Side-chain changes in a nanobody designed against HPr

The starting design was a 124-residue nanobody set against a helical face of HPr, a bacterial phosphocarrier protein. All the structures and binding outcomes here came from computation, and none was measured.

The target sequence: MPQQRVVRSIIVADPQGLHLRQAAECARVAAQFQCQISLKYGDRQAEDCRSPFDILQLGAGYGAEIIIEAVGPDAEQAVREIADILTSSYPA

The starting nanobody: QVQLVESGGGLVQTGDSLRLSCAASGRTSSIEVMGWFRQAPGKERELVAAIMWDGDSTYYADFAKGRFTISRDNAKNMLYLRMSSLKPEDTAVYYCAAMREDNSGDWKTDYDYWGQGTQVTVSS

Structure prediction before any mutation:
Amino acid sequence: MPQQRVVRSIIVADPQGLHLRQAAECARVAAQFQCQISLKYGDRQAEDCRSPFDILQLGAGYGAEIIIEAVGPDAEQAVREIADILTSSYPA
Amino acid sequence: QVQLVESGGGLVQTGDSLRLSCAASGRTSSIEVMGWFRQAPGKERELVAAIMWDGDSTYYADFAKGRFTISRDNAKNMLYLRMSSLKPEDTAVYYCAAMREDNSGDWKTDYDYWGQGTQVTVSS
Repeated sequence: MPQQRVVRSIIVADPQGLHLRQAAECARVAAQFQCQISLKYGDRQAEDCRSPFDILQLGAGYGAEIIIEAVGPDAEQAVREIADILTSSYPA
Repeated sequence: QVQLVESGGGLVQTGDSLRLSCAASGRTSSIEVMGWFRQAPGKERELVAAIMWDGDSTYYADFAKGRFTISRDNAKNMLYLRMSSLKPEDTAVYYCAAMREDNSGDWKTDYDYWGQGTQVTVSS
């Protein structure tokens, strides 16, 4: 399969912003894909979406626009799943 | 419900190494992250390093990168901080802290459980 580049914009929906539970789930899910996944918020970037701390260091609050970029053979599915996690609200 | 007890602090010289230990007990199954903080006199407490409790992902503050190593032993419920190339600026009380999986607060400050601290003093 040729390598694909997929870019998608999402809005952080959790009133507490991106938090540990979301970041950890993103990292676990991202590890299952064969593509490089990065997240961008303003001038900040998590260059490998496999470290929860890199995701958290984006500092994205409620309503923040995150750009998801994935490059690789499974990029479309990866972006879809990461977007679903980042737009979720987590109950306690 | 979680108790944290630090040990291993002391007086050392510039350039020395030191390993801090933290024993966790109680209901530790809910812990998502553990970290080491430090507080020097008259300064705010600051995160030194953090580690995912069920993985190998780590975070280090800029001043700790290349000099400090955080690690854990879940079988013994132990957290460690190996500090090398110590400087007088590293003098502080060092705290072990744990953050619950359901905590949505600031991961750099809003930890649920804290130890009493262990003093590290680095002489010139």

Residues are numbered sequentially along each chain, without an antibody numbering scheme. The nanobody gathered around two hydrophobic target residues, L20 and F53. From CDR1, E32 lay against L20 and V33 reached both. From CDR2, A50, M52, S57 and Y59 surrounded F53, with M52 also meeting the target's L20 and P52, and Y59 its Q57. From CDR3, M99 touched the target's L20, S104 its H19, and W107 its F53, L56 and Q57.

Every change was made in the nanobody. Each variant was built on, and compared with, the best design up to that point, which we'll call the reference.

We begin with Y59F/M99L, whose predicted interaction kept the strength of the reference. In CDR2, F59 lay against the target's F53 and Q57 just as tyrosine had, and in CDR3, L99 took over methionine's contact with the target's L20. Both changes preserved a nonpolar surface of similar size, which may be why little happened. Neither was kept.

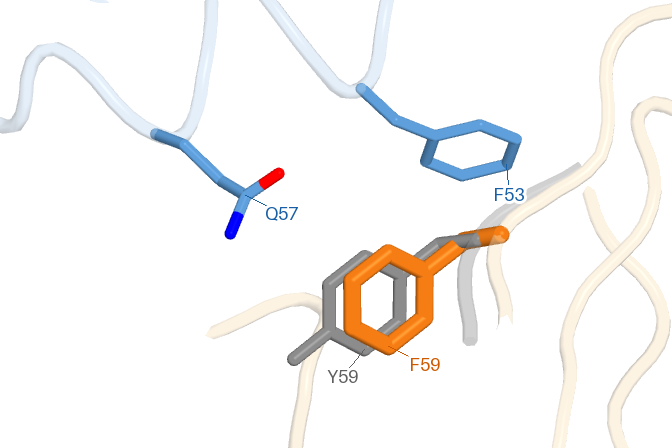
Y59F beside the target's F53 and Q57, with the old side chain in gray, the new one in orange and target residues in blue. Only one of the repeated predictions is pictured each time, with dashes for its possible hydrogen bonds; the text counts only contacts that most of the models share.

A50M, in CDR2, was predicted to impair binding. Methionine still touched the target's F53, as alanine had, but the nanobody's V33 lost its own contact with that ring. The inference is that there was little spare room here, and a longer side chain disturbed its neighbor's fit. Alanine stayed.

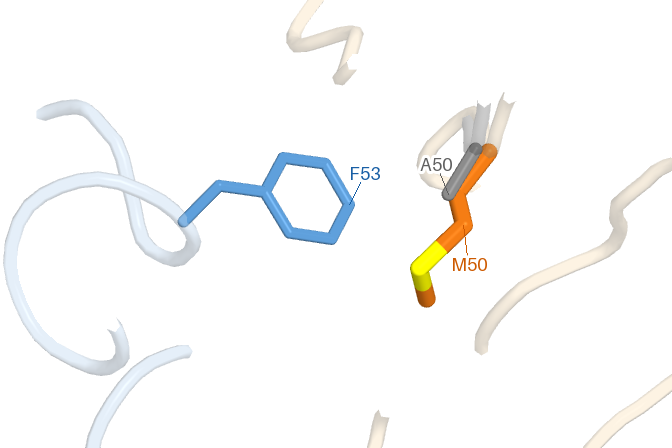
A50M with the target's F53.

With Y59F alone, predicted binding paralleled the reference. The ring again rested against the target's F53 and Q57. These two amino acids differ only by a hydroxyl, so that group apparently added little. The reference kept its tyrosine.

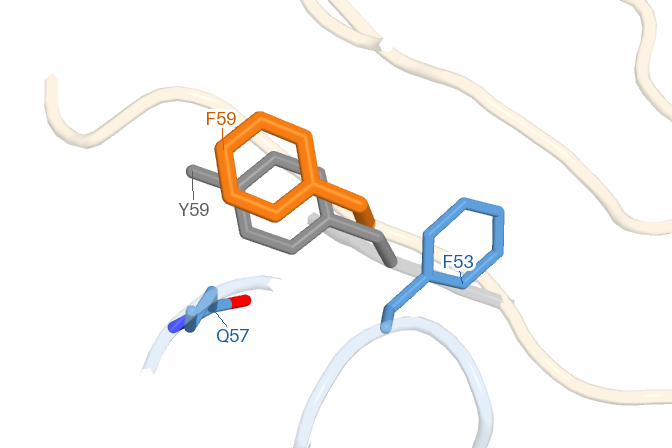
Y59F with the target's F53 and Q57.

For S104N, in CDR3, the prediction was that binding stayed flat. Serine had leaned on the target's H19, whereas asparagine formed hydrogen bonds to the target's R21 and the backbone of its P91. New hydrogen bonds need not be a net gain, since polar groups give up water to make them, and here the old contact went too. The change was set aside.

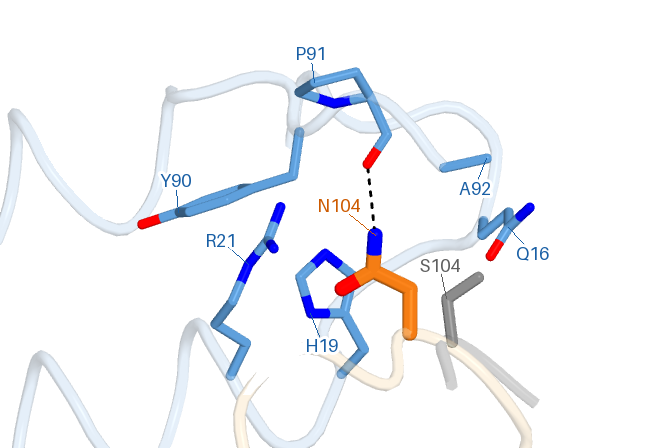
S104N among the target's Q16, H19, R21, Y90, P91 and A92.

S57A/S104K was predicted to enhance affinity. In CDR2, A57 kept serine's contact with the target's F53, now without a hydroxyl beside the ring. In CDR3, K104 formed a salt bridge with the target's D14, hydrogen-bonded to Q16 and the backbone of Y90, and lay along Q16 and H19. Lysine's length and positive tip seemed well suited to these polar loops, though this variant alone could not divide the credit. Both changes entered the reference.

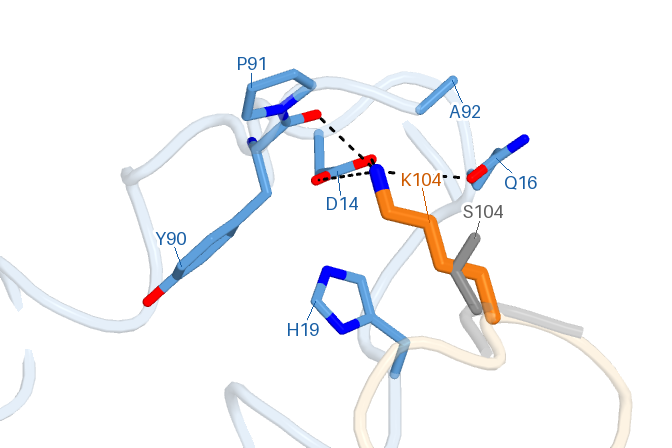
S104K among the target's D14, Q16, H19, Y90, P91 and A92.

The modelled interaction of A50G/Y59S lost strength against that new reference. Glycine only grazed the target's F53, which alanine had contacted properly. S59 still reached F53 but let go of the target's Q57, and the nanobody's W107 lost Q57 as well. Shrinking both CDR2 side chains presumably left this patch poorly covered, but we cannot say which change cost more. Both were dropped.

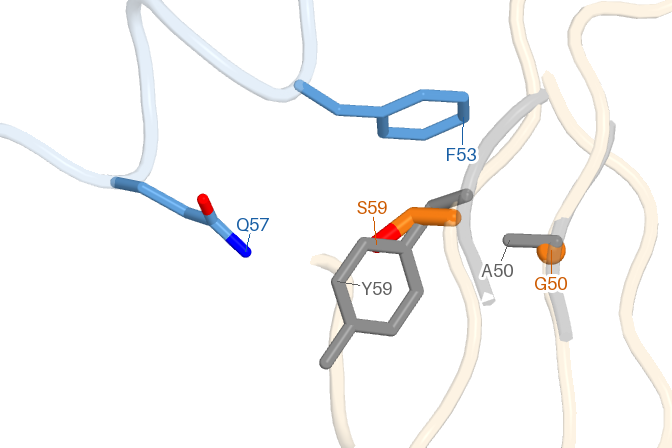
Y59S and A50G with the target's F53 and Q57.

E101R, in CDR3, was expected to make no difference to binding. Glutamate and arginine alike only brushed the target's R21, so the reversed charge may have been too peripheral to matter. Elsewhere the nanobody's E32 gained a salt bridge with the target's R28, without any evident benefit. The reference stood.

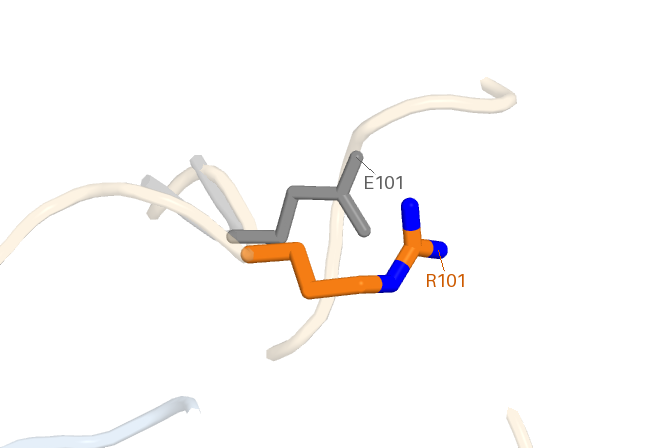
E101R, with no target residue near enough to be drawn.

The predicted binding of A50Y fell far short of the reference. Alanine had sat against the target's F53, but with tyrosine the complex could not be modelled reliably, so there were no new contacts to interpret. Taken with the methionine result, this suggested a space too tight for a large side chain. The variant was discarded.

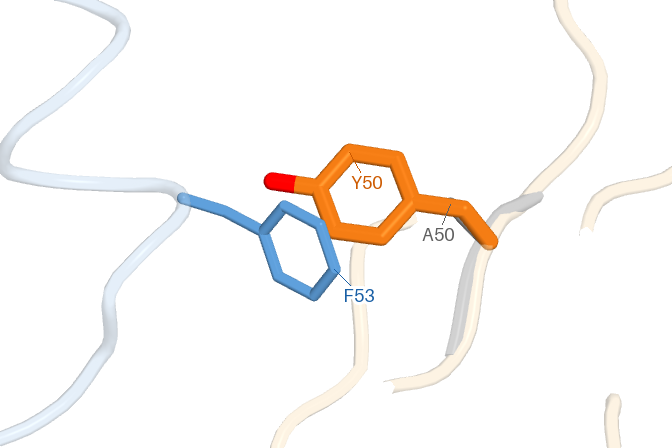
A50Y laid onto the earlier design's pose, with the target's F53.

For W107S, in CDR3, the call was that predicted binding went down. Tryptophan had spanned the target's F53, L56 and Q57, while serine made only a glancing contact with its P91, and the nanobody shifted position. In that new pose its E32 formed a salt bridge with the target's R28, and its M99 and R100 engaged R21. But E32 left the target's L20, and K104 lost both D14 and H19. The large ring had apparently helped hold the whole arrangement in place, and it was retained.

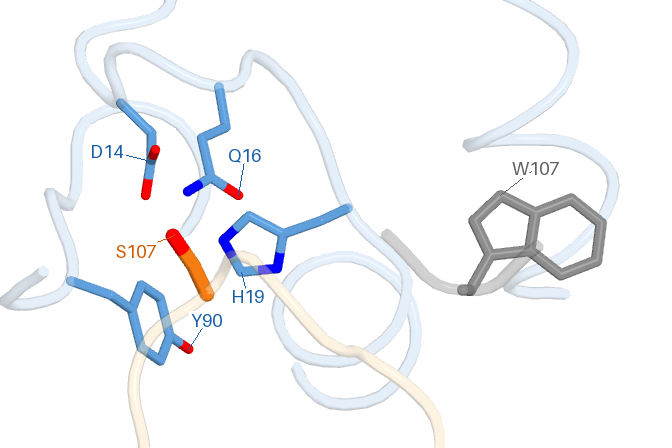
W107S with the old binder laid onto the new pose, showing the target's D14, Q16, H19 and Y90.

E101N came out as affinity-neutral in the prediction. Asparagine, like glutamate, stayed at the fringe of the target's R21. Removing this CDR3 charge seemed to matter no more than reversing it, and the change was not adopted.

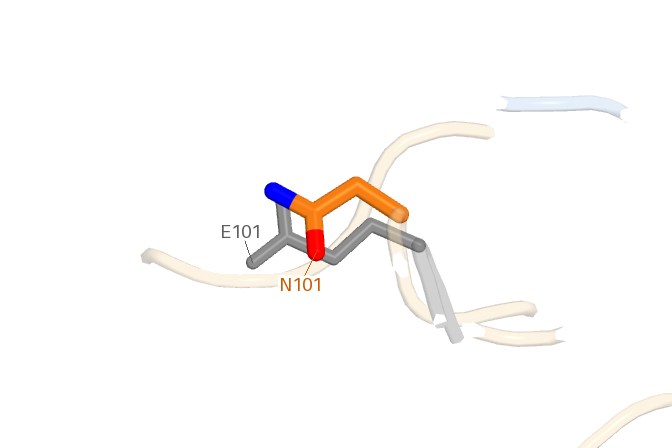
E101N, with no target residue within drawing range.

The computed interaction of A57F/K108T was weaker than that of the reference. In CDR2, F57 extended alanine's contact with the target's F53 to take in R50, S51 and P52. In CDR3, lysine had been loosely in touch with the target's Q57, and T108 made no lasting contact. The contacts do not readily explain the loss, and either change could have caused it. A broader footprint was no guarantee of a better design, and neither change went forward.

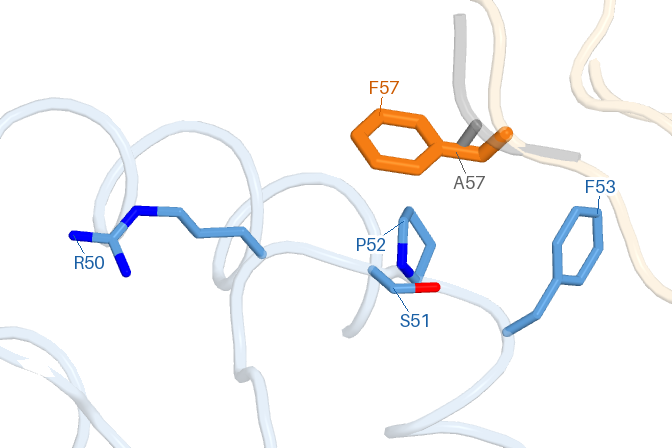
A57F with the target's R50, S51, P52 and F53.

W107F was predicted to improve binding. Phenylalanine met the same target residues as tryptophan, F53, L56 and Q57, and the neighboring nanobody residue K108 now settled against Q57 too. Perhaps the smaller ring fitted this helical surface more comfortably while still covering it. This variant became the reference.

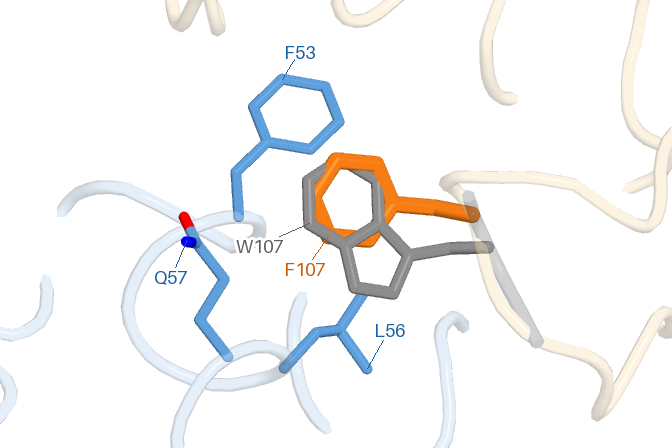
W107F with the target's F53, L56 and Q57.

With F107L, predicted binding underperformed the reference by a wide margin. Leucine held on to the target's F53 but no longer reached L56 or Q57. The losses spread: the nanobody's M99 left the target's L20, K108 left Q57, and A57 gave up a contact it had by then made with the target's S51. Being hydrophobic was evidently not enough, and the position seemed to need the breadth of an aromatic ring. Phenylalanine remained.

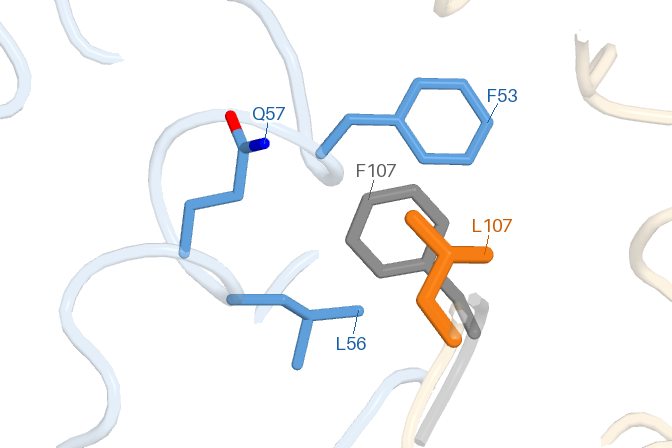
F107L with the target's F53, L56 and Q57.

For A57S/K104S, which restored both original serines, the prediction was that binding went sharply down. S57 touched the target's F53 but not its S51. S104 still lay against the target's Q16 and hydrogen-bonded to it, but lacked lysine's salt bridge with D14 and its contacts with H19 and Y90. The nanobody's Y59 also lost the target's Q57. The earlier pair of changes thus appeared to remain valuable alongside F107, and both were kept.

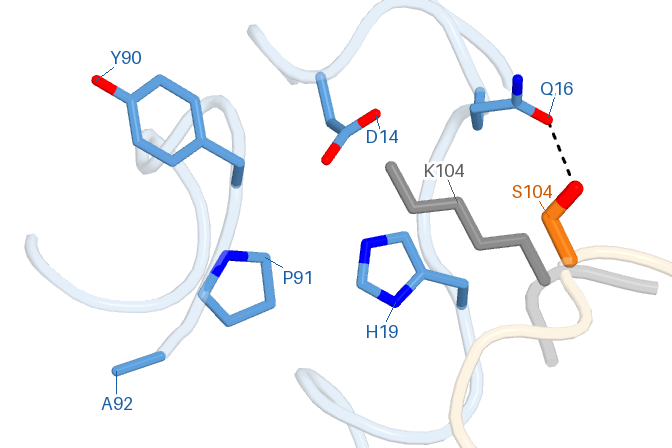
K104S, from the A57S/K104S variant, among the target's D14, Q16, H19, Y90, P91 and A92.

K104S on its own was predicted to reduce affinity. Serine only skimmed the target's Q16 and H19, the links to D14 and Y90 disappeared, and the nanobody's A57 slipped off the target's S51. This isolated a contribution from lysine, plausibly through a reach and charge that neither serine nor asparagine could supply. The loss was milder than with both serines restored, which suggested that alanine at nanobody position 57 helped too. The reference was unchanged.

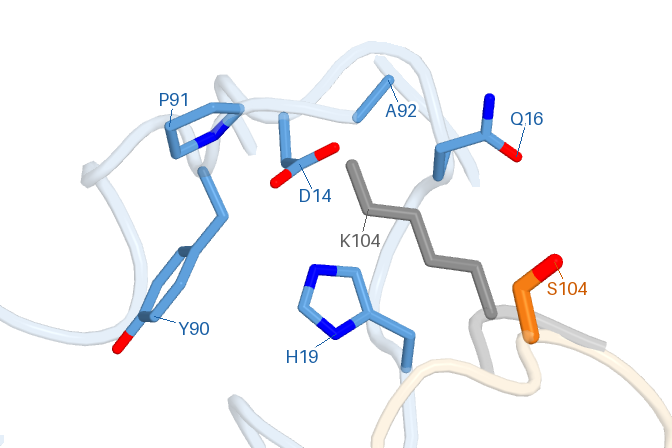
K104S alone, among the target's D14, Q16, H19, Y90, P91 and A92.

When E101R was tried on the design carrying F107, the modelled interaction matched the reference in strength. Arginine, like glutamate, came only lightly into contact with the target's L20 and R21. Once again the charge here seemed unimportant, and the change was left out.

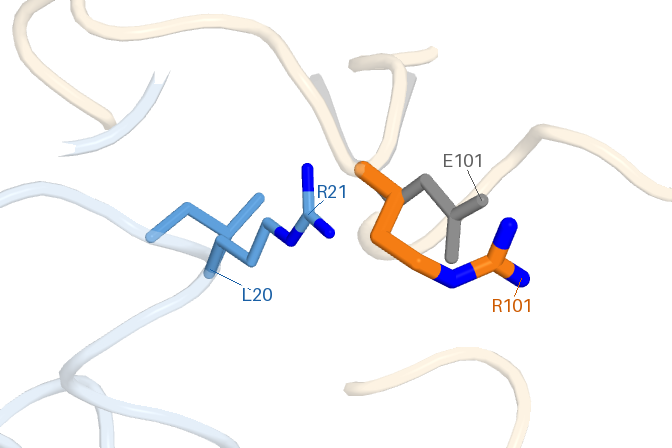
E101R with the target's L20 and R21.

M52W/E101Q was expected to improve binding. In CDR2, methionine had been touching the target's P52 and F53, and tryptophan kept both while extending to A24, A27 and R28. In CDR3, Q101 replaced a marginal contact with a hydrogen bond between its backbone and that of the target's R21. Elsewhere, the nanobody's E32 gained the target's A24, D54 formed a salt bridge with R28, and K104 hydrogen-bonded to the backbone of P91, while K108 lost Q57. A broad ring covering small helical alanines is a plausible source of the gain, especially as other changes at 101 had been neutral, but neither change was tested alone. Both were carried forward.

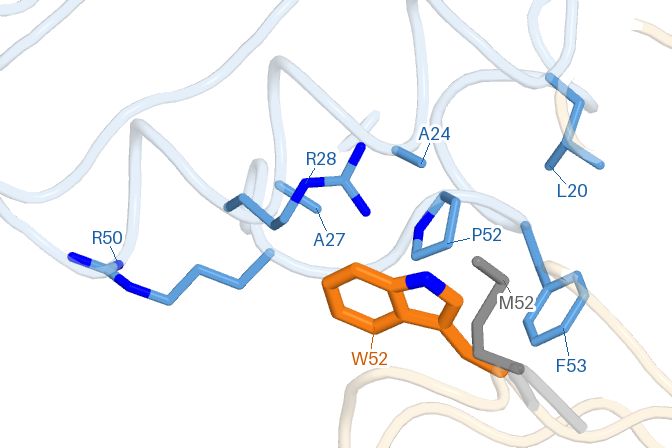
M52W with the target's L20, A24, A27, R28, R50, P52 and F53.

That variant, M52W/S57A/E101Q/S104K/W107F relative to the start, was the best overall. Its interface was modelled with confidence, and its predicted binding was far better than the starting design's.

The final nanobody: QVQLVESGGGLVQTGDSLRLSCAASGRTSSIEVMGWFRQAPGKERELVAAIWWDGDATYYADFAKGRFTISRDNAKNMLYLRMSSLKPEDTAVYYCAAMRQDNKGDFKTDYDYWGQGTQVTVSS

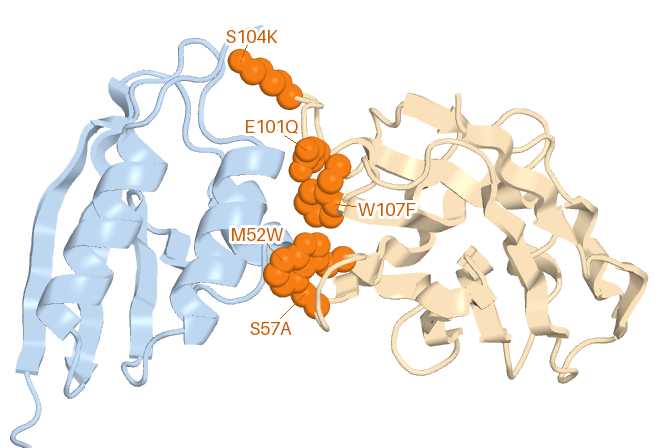
The whole final complex, with the target in pale blue, the nanobody in pale orange and the side chains that differ from the start as orange spheres.

So what does this target want? The predictions favored a close, largely nonpolar fit around its F53 and L20. On the nanobody, that meant an aromatic ring at 107 spanning the target's F53, L56 and Q57, with phenylalanine preferred to tryptophan. It meant small alanines at 50 and probably 57, and either tyrosine or phenylalanine at 59, while V33 and M99 covered the target's L20. Tryptophan at 52 was favored in company with glutamine at 101, a position otherwise indifferent to the side chains tried.

Around that core, the predictions favored a long, positive side chain at nanobody position 104, where lysine reached the target's D14 and the nearby loops. The nanobody's E32 and D54 both paired with the target's R28 in the final model, though their value was never tested directly. The things to avoid, by these predictions, were bulk at nanobody position 50, shrinking 50 and 59 together, combining A57F with K108T, cutting 104 back to serine, and giving up the aromatic ring at 107.